Scientist: The target is a DUF86 domain-containing protein from the Bacteroidota/Chlorobiota group.

Target sequence: MLERLFKLETNIGELEKFQQKYQIDDLKNDLQVQWILRYGLFESIQIVIDISCHLAAKYNLGNAQTYSDCISLLKKEKYLSGEISERLLGMIGLRNILIHEYVAVDIGMLFGLLNHLDDFRQFASEIKDVV

Starting minibinder: DEDEEDEEALSDADWDFLLRLIGYLTRLIQKGKPRRAIRVLREAIAKVTSPRLRRVLERILEYFEREFASDPELDAR

A model of the two together, with the target as the first chain:
């Protein structure tokens, strides 16, 4: 799990570099730049899911039927604060919606998530001592 | 008077609203209450002032209506 935390921090750093290098209009003109943003964000959310579900199993916090259950269990047992748990549940829900063909992907919406990368750092900070 | 142009990025307040709303809707669906999730989403769309946020939420509503509204047992609550 420590390697997943390092991967998450690496991804956050790359996404910060991306945010400094590109503006929203650059994304509208370059499909490959859009792919980088999508992959970087979705991989970071997946790492949060993977770590959360691992911790729920490691500490036997309950049965998780969905990825969102893993976050909810960590919140219930106070491994995560209520505030970060709510934002992470939102990100997981949004990821699940955006991977379906029925939701139009607004690249500006994904670009706006770069303003919330600290949520990933806060997650890592809150669980680092128990991985 | 521009109907289809992207005038603005979502504000920080709009992002906070979106993430909290989606998290809440996800929990409702988890609890077997997808029809309530649809009603909450409709009410949220009515209150949203950002045209871009409204369009995003409307497309999410279309998805929810396809995935969940055809299951009347889930609507019994």
């Amino acid at each position: 799990m420590l390697e997943r935390l390092f991967k998450l921090e690496t991804n956050i750093g790359e996404l910060e570099k991306f945010q400094q290098k590109y503006q929203i209009d650059d994304l509208k003109n370059d499909l490959q730049v859009q792919w980088i943003l999508r992959y970087g964000l979705f991989e970071s959310i997946q790492i949060v899911i993977d770590i959360s579900c691992h911790l729920a199993a490691k500490y036997n916090l309950g049965n998780a039927q969905t990825y969102s259950d893993c976050i909810s269990l960590l919140k219930k047992e106070k491994y995560l604060s209520g505030e970060i748990s709510e934002r992470l549940l939102g990100m997981i829900g949004l990821r699940n919606i955006l991977i379906h063909e029925y939701v139009a992907v607004d690249i500006g919406m994904l670009f706006g998530l770069l303003n919330h990368l600290d949520d990933f750092r806060q997650f890592a900070s809150e669980i680092k001592d128990v991985v | 008077d521009e109907d289809e142009e992207d005038e603005e990025a979502l504000s920080d307040a709009d992002w906070d609203f979106l993430l909290r709303l989606i998290g809440y809707l996800t929990r409702l669906i988890q609890k077997g209450k997808p029809r309530r999730a649809i009603r909450v989403l409709r009410e949220a769309i009515a209150k949203v002032t950002s045209p871009r946020l409204r369009r995003v939420l409307e497309r999410i509503l279309e998805y929810f209506e396809r995935e969940f509204a055809s299951d009347p047992e889930l609507d019994a609550r």

Colleague: Every structure and outcome here is computed, not measured.

Scientist: Would you expect the binder substitutions G23->P + R59->M + I60->K to loosen its hold?

Colleague: Yes, the predicted hold loosens, and no reliable complex emerges. Proline may distort the binder's second helix, while lysine puts charge where I60 meets the target's hydrophobic I97. R59, against target A104, changes too, so blame is uncertain.

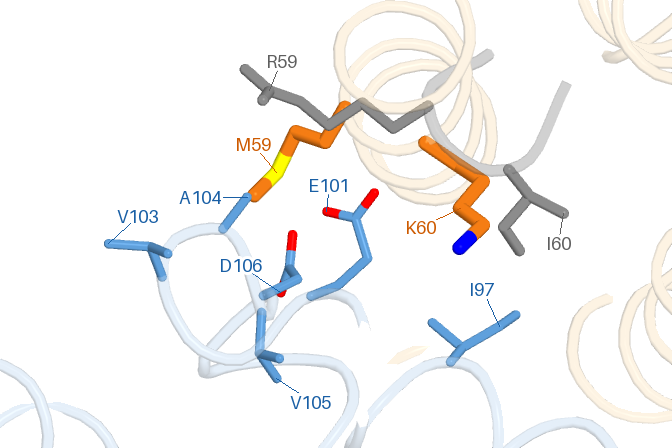
I60->K and R59->M near target I97, A104 and D106, with old side chains gray, new ones orange and target residues blue. In every panel, a dashed line is a polar contact in that particular model; some don't hold up in repeat predictions, and the text doesn't count them.

Scientist: What is the expected binding outcome of T26->I + Q30->R + Y63->F?

Colleague: Probably diminished binding, with the pose uncertain. Arginine may not reproduce Q30's hydrogen bonds to target T66 and D69. The binder also loses hydroxyls at 26, near target S68, and at 63, against target I97 and H100.

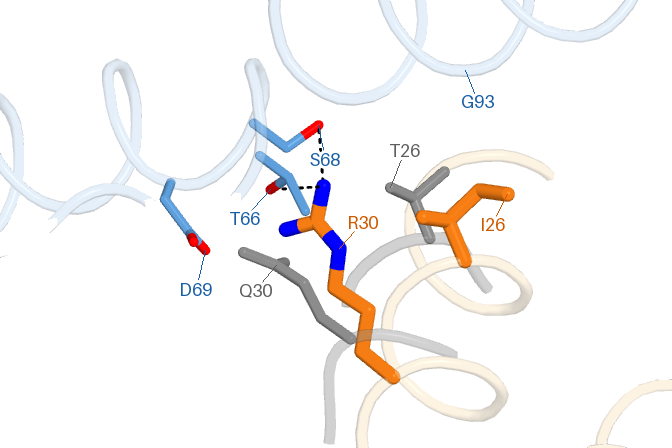
Q30->R and T26->I near target T66, S68, D69 and G93.

Scientist: Hypothetically, would L10->F + D16->N + I22->F make binding worse or better?

Colleague: Worse, by prediction, with no dependable placement. Asparagine cannot keep D16's salt bridge to target R87. The rings may crowd target M109, where L10 rests, or target G90, G93 and I97, where I22 fits.

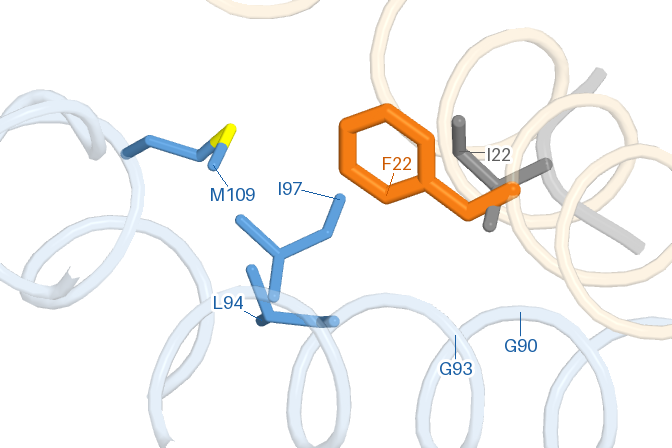
I22->F near target G90, G93 and I97.

Scientist: Should D16->Y + L19->W + F64->M go into affinity maturation?

Colleague: No, they are predicted to undermine binding, and the docking is unresolved. Tryptophan may be too bulky for L19's place against target G90 and M91. The binder also gives up its bridge to target R87 and its ring against target I97.

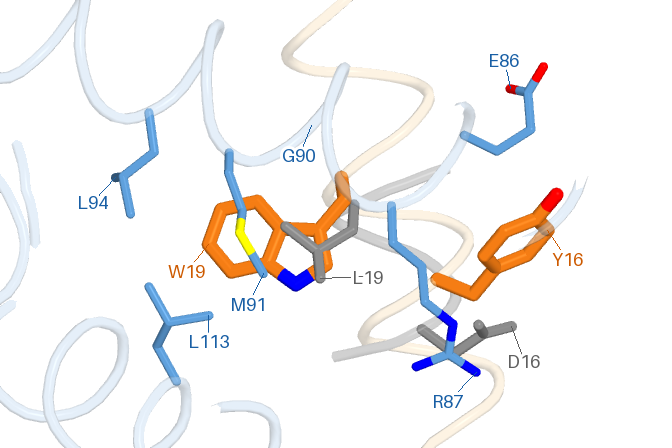
L19->W and D16->Y near target R87, G90 and M91.

Scientist: If we make Q30->E, do we lose affinity?

Colleague: No, predicted affinity rises greatly, and this becomes the template. Glutamine hydrogen-bonds to target T66 and D69, whereas glutamate bonds to T66 and S68 and nestles against T66. A carboxylate plausibly suits these hydroxyl-bearing residues. Binder L19 also reaches target R87.

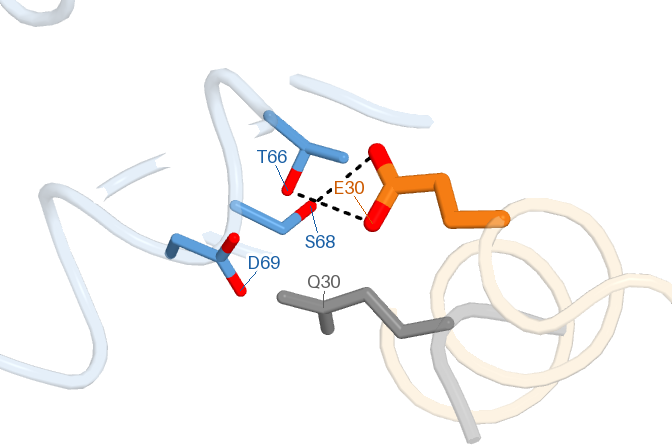
Q30->E near target T66, S68 and D69.

Scientist: Assume R20->K + E30->Q + R52->L were introduced. Is binding predicted to drop?

Colleague: Yes, sharply. K20 gains a salt bridge to target E83, but binder positions 52 and 59 both lose theirs to target D106. Undoing the previous step probably hurts too, although Q30 keeps glutamate's contacts here.

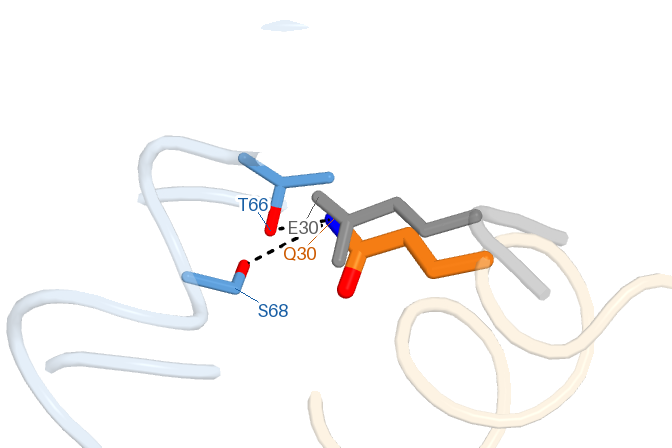
E30->Q near target T66 and S68.

Scientist: Would you expect I22->V + G23->I + R27->Q to loosen the hold?

Colleague: Yes, it loosens in the prediction. I23 gains contact with target E86, L89 and G90, but the shorter V22 loses G90. Q27 gives up arginine's salt bridge to target E86 and its contact with L89. Those losses may outweigh the added packing.

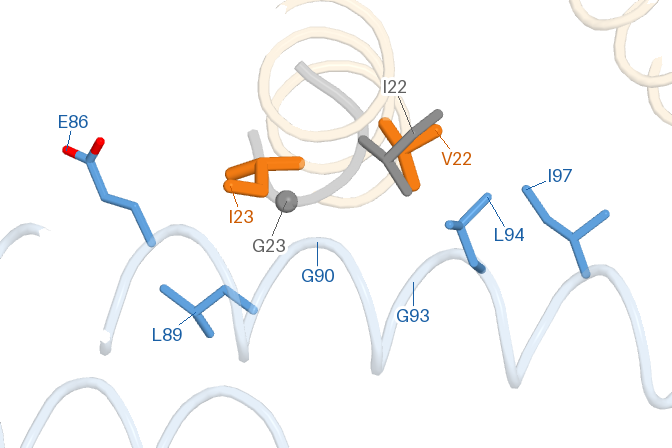
I22->V and G23->I near target E86, L89, G90 and G93.

Scientist: What is the expected outcome of L19->N?

Colleague: Probably unchanged binding, so the template stays. Leucine lies against target R87, G90 and M91. Asparagine still touches the first two and hydrogen-bonds to the backbone of R87 and M91, perhaps offsetting the lost hydrophobic surface.

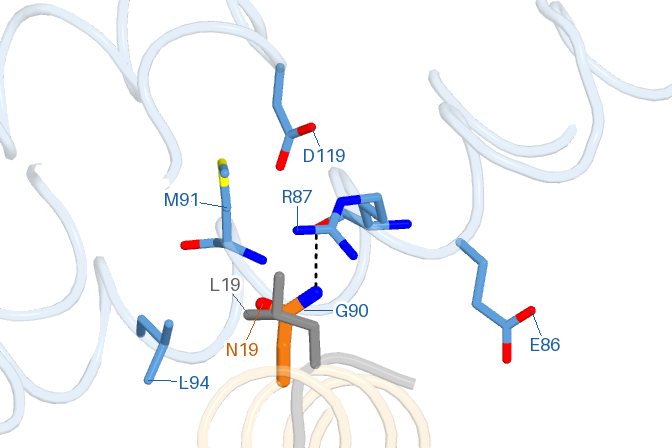
L19->N near target R87, G90 and M91.

Scientist: Would D3->E + W15->F + T26->N make binding worse or better?

Colleague: Better, as modelled, and all three enter the template. F15 keeps tryptophan's contacts with target M109, L113 and H116 and adds G112. N26 stays against target G93 and gains a hydrogen bond to N96. Position 3 has no lasting contact either way, so the other two seem likelier contributors, though neither is isolated.

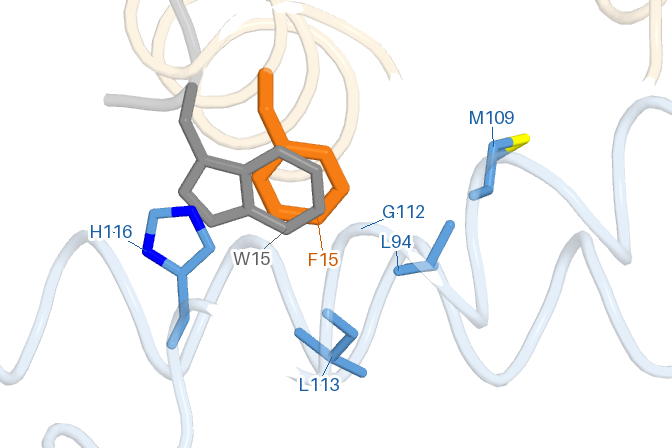
W15->F near target M109, G112, L113 and H116.

Scientist: Should E43->R go into affinity maturation?

Colleague: It is optional, as predicted binding is about level, and the template keeps E43. Neither side chain engages the target, which may explain why reversing the charge is tolerated.

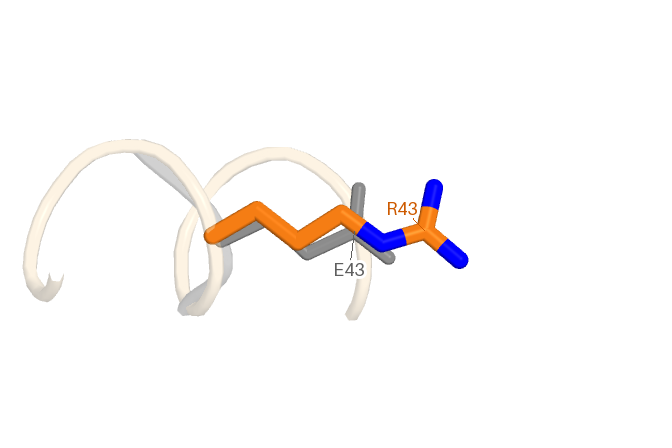
E43->R, with no target residue close enough to draw.

Scientist: If we make E4->Q + A9->Q + L19->H, do we lose affinity?

Colleague: Yes, computed affinity falls. Positions 4 and 9 are marginal before and after. H19 keeps leucine's contacts and adds a hydrogen bond to target R87's backbone. Binder E7 and I60 lose target I107 and I97, respectively, but the contacts offer no clear explanation.

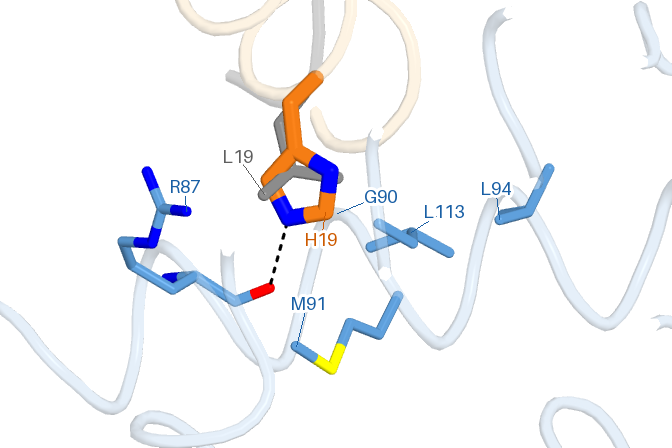
L19->H near target R87, G90 and M91.

Scientist: Assume E7->R + D16->L + R52->Y. Is binding predicted to drop?

Colleague: No, it is predicted to rise, and the template takes all three. D16 and R52 only graze the target by now, whereas L16 settles against target R87 and H116, and Y52 touches and hydrogen-bonds to target D106. Binder D12 also gains a hydrogen bond to H116. Together these may outweigh position 7 losing target K28 and I107.

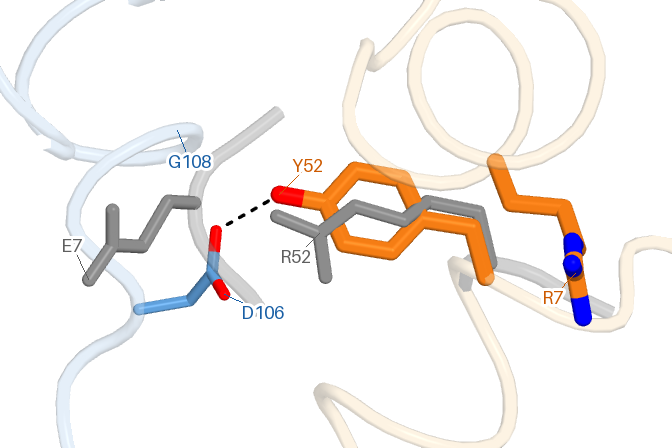
E7->R and R52->Y with target D106 and G108, the old binder overlaid on the new pose.

Scientist: Would you expect D12->H + R20->D + E30->Y to loosen the hold?

Colleague: Yes, the modelled hold weakens greatly, leaving no trustworthy pose. Three polar links are at stake: D12 to target H116, R20 to target E86, and E30 to target S68. Aspartate at 20 could also repel E86.

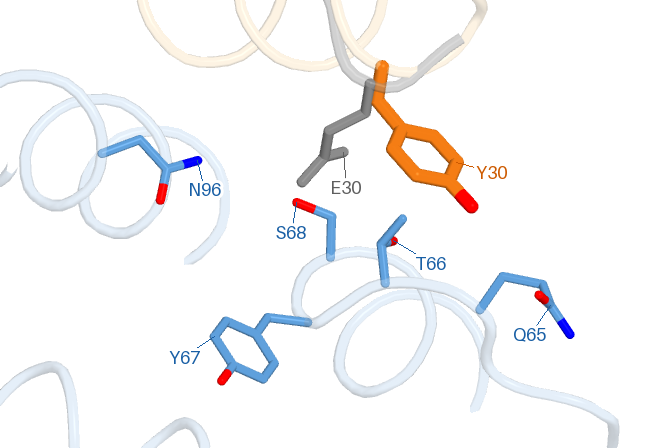
E30->Y near target T66 and S68.

Scientist: What is the expected outcome of E8->L + D12->G + G23->A?

Colleague: Probably much diminished binding. L8 loses glutamate's salt bridge to target K28, and G12 loses the hydrogen bond to target H116. A23 gains contact with target L89, but its methyl might nudge the helices apart.

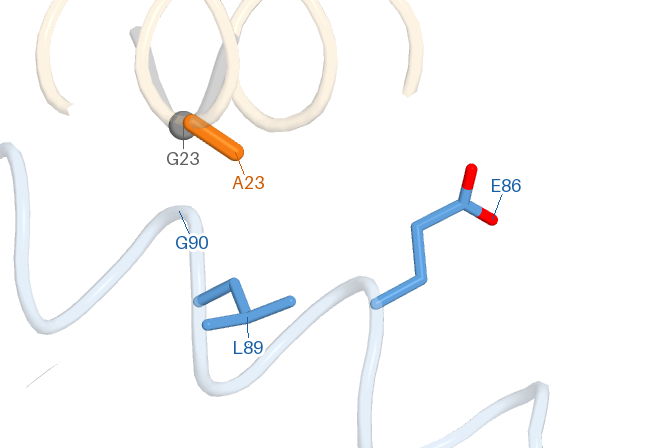
G23->A near target E86, L89 and G90.

Scientist: Would G23->I alone make binding worse or better?

Colleague: Much worse in the prediction, with no credible placement. Glycine only brushes target L89 and G90, yet that gap may be too tight for a side chain without shifting the helix. This fits the earlier proline, isoleucine and alanine variants, though those came with other substitutions.

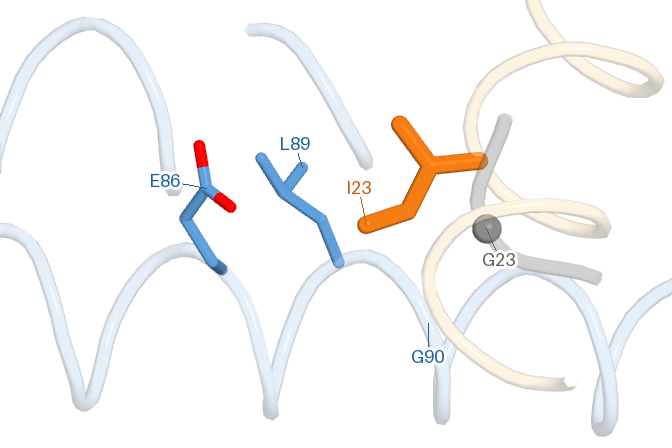
G23->I near target E86, L89 and G90.

Scientist: Should L61->A go into affinity maturation?

Colleague: Optional, since computed binding hardly changes, and the template keeps L61. Neither residue holds a target contact. Binder Y63 loses target H100, and binder R66 its bridge to target E101, without evident cost.

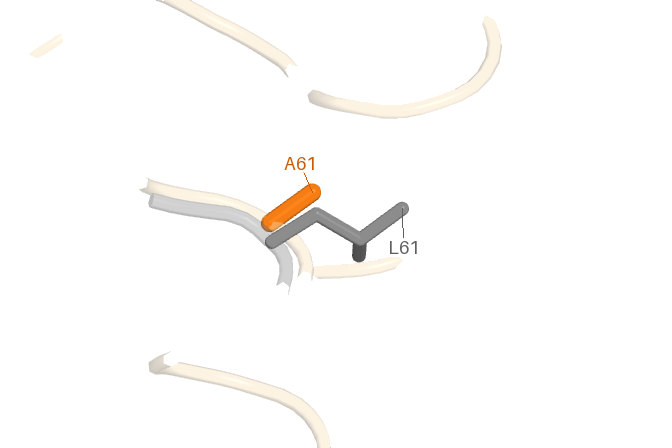
L61->A, with no target residue close enough to draw.

Scientist: If we make E5->L + D12->L + I22->F, do we lose affinity?

Colleague: Yes, predicted affinity falls steeply. Position 5 stays unengaged, and L12 cannot hydrogen-bond to target H116. F22 adds target L94 and I97 to isoleucine's contacts, but binder L10 and F15 lose target M109, and L16 loses H116. The ring may displace its neighbours, though the missing bond could matter as much.

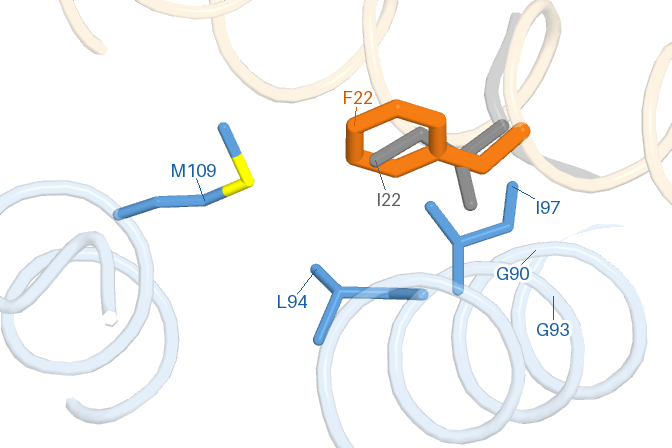
I22->F near target G93, L94, I97 and M109.

Scientist: Assume D12->E. Is binding predicted to drop?

Colleague: No, it is predicted to stay about level, so the template keeps D12. The longer carboxylate preserves the hydrogen bond to target H116. Histidine, glycine and leucine here all belong to strongly unfavorable combinations, suggesting that the acid matters more than its length.

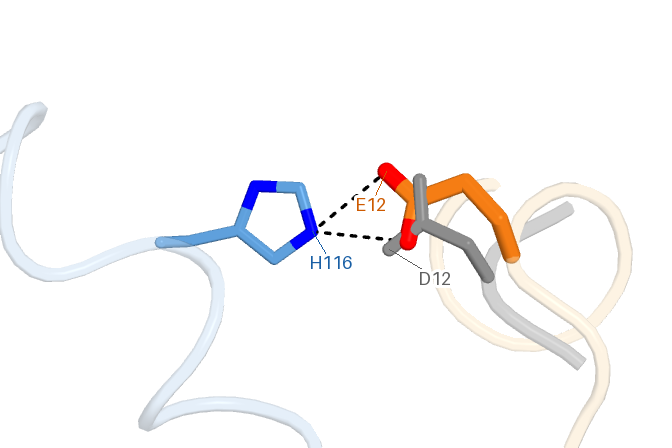
D12->E near target H116.

Scientist: Which design comes out best overall?

Colleague: The template carrying D3->E + E7->R + W15->F + D16->L + T26->N + Q30->E + R52->Y. Its predicted binding is far better than the start's, with a confidently modelled interface.

Final sequence: DEEEEDREALSDADFLFLLRLIGYLNRLIEKGKPRRAIRVLREAIAKVTSPYLRRVLERILEYFEREFASDPELDAR

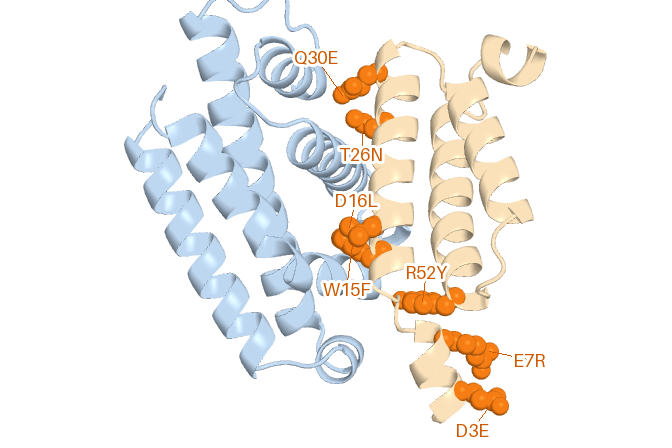
The final complex, with the target pale blue, the binder pale orange and side chains differing from the start as orange spheres.

Scientist: What does this target want from a binder?

Colleague: The predictions favor a close-fitting hydrophobic centre. Binder L10, F15, L18 and I22 gather around target M109, L16 and L19 lie against target R87, and the rings of Y63 and F64 cover target I97. Position 19 also tolerates asparagine, which bonds to the target's backbone.

Around that centre, they favor matched polar partners. The clearest is glutamate at binder 30, facing target T66 and S68. An acid at 12 meets target H116, N26 meets target N96, and Y52 and R59 meet target D106. Binder E8, R20, R27 and R66 form salt bridges with target K28, E86, D69 and E101, respectively.

They favor keeping glycine at binder 23, where isoleucine alone is very costly. Bulky rings at 19 or 22 and removal of the acids at 12 or 30 also look best avoided, though that evidence comes mostly from combined substitutions.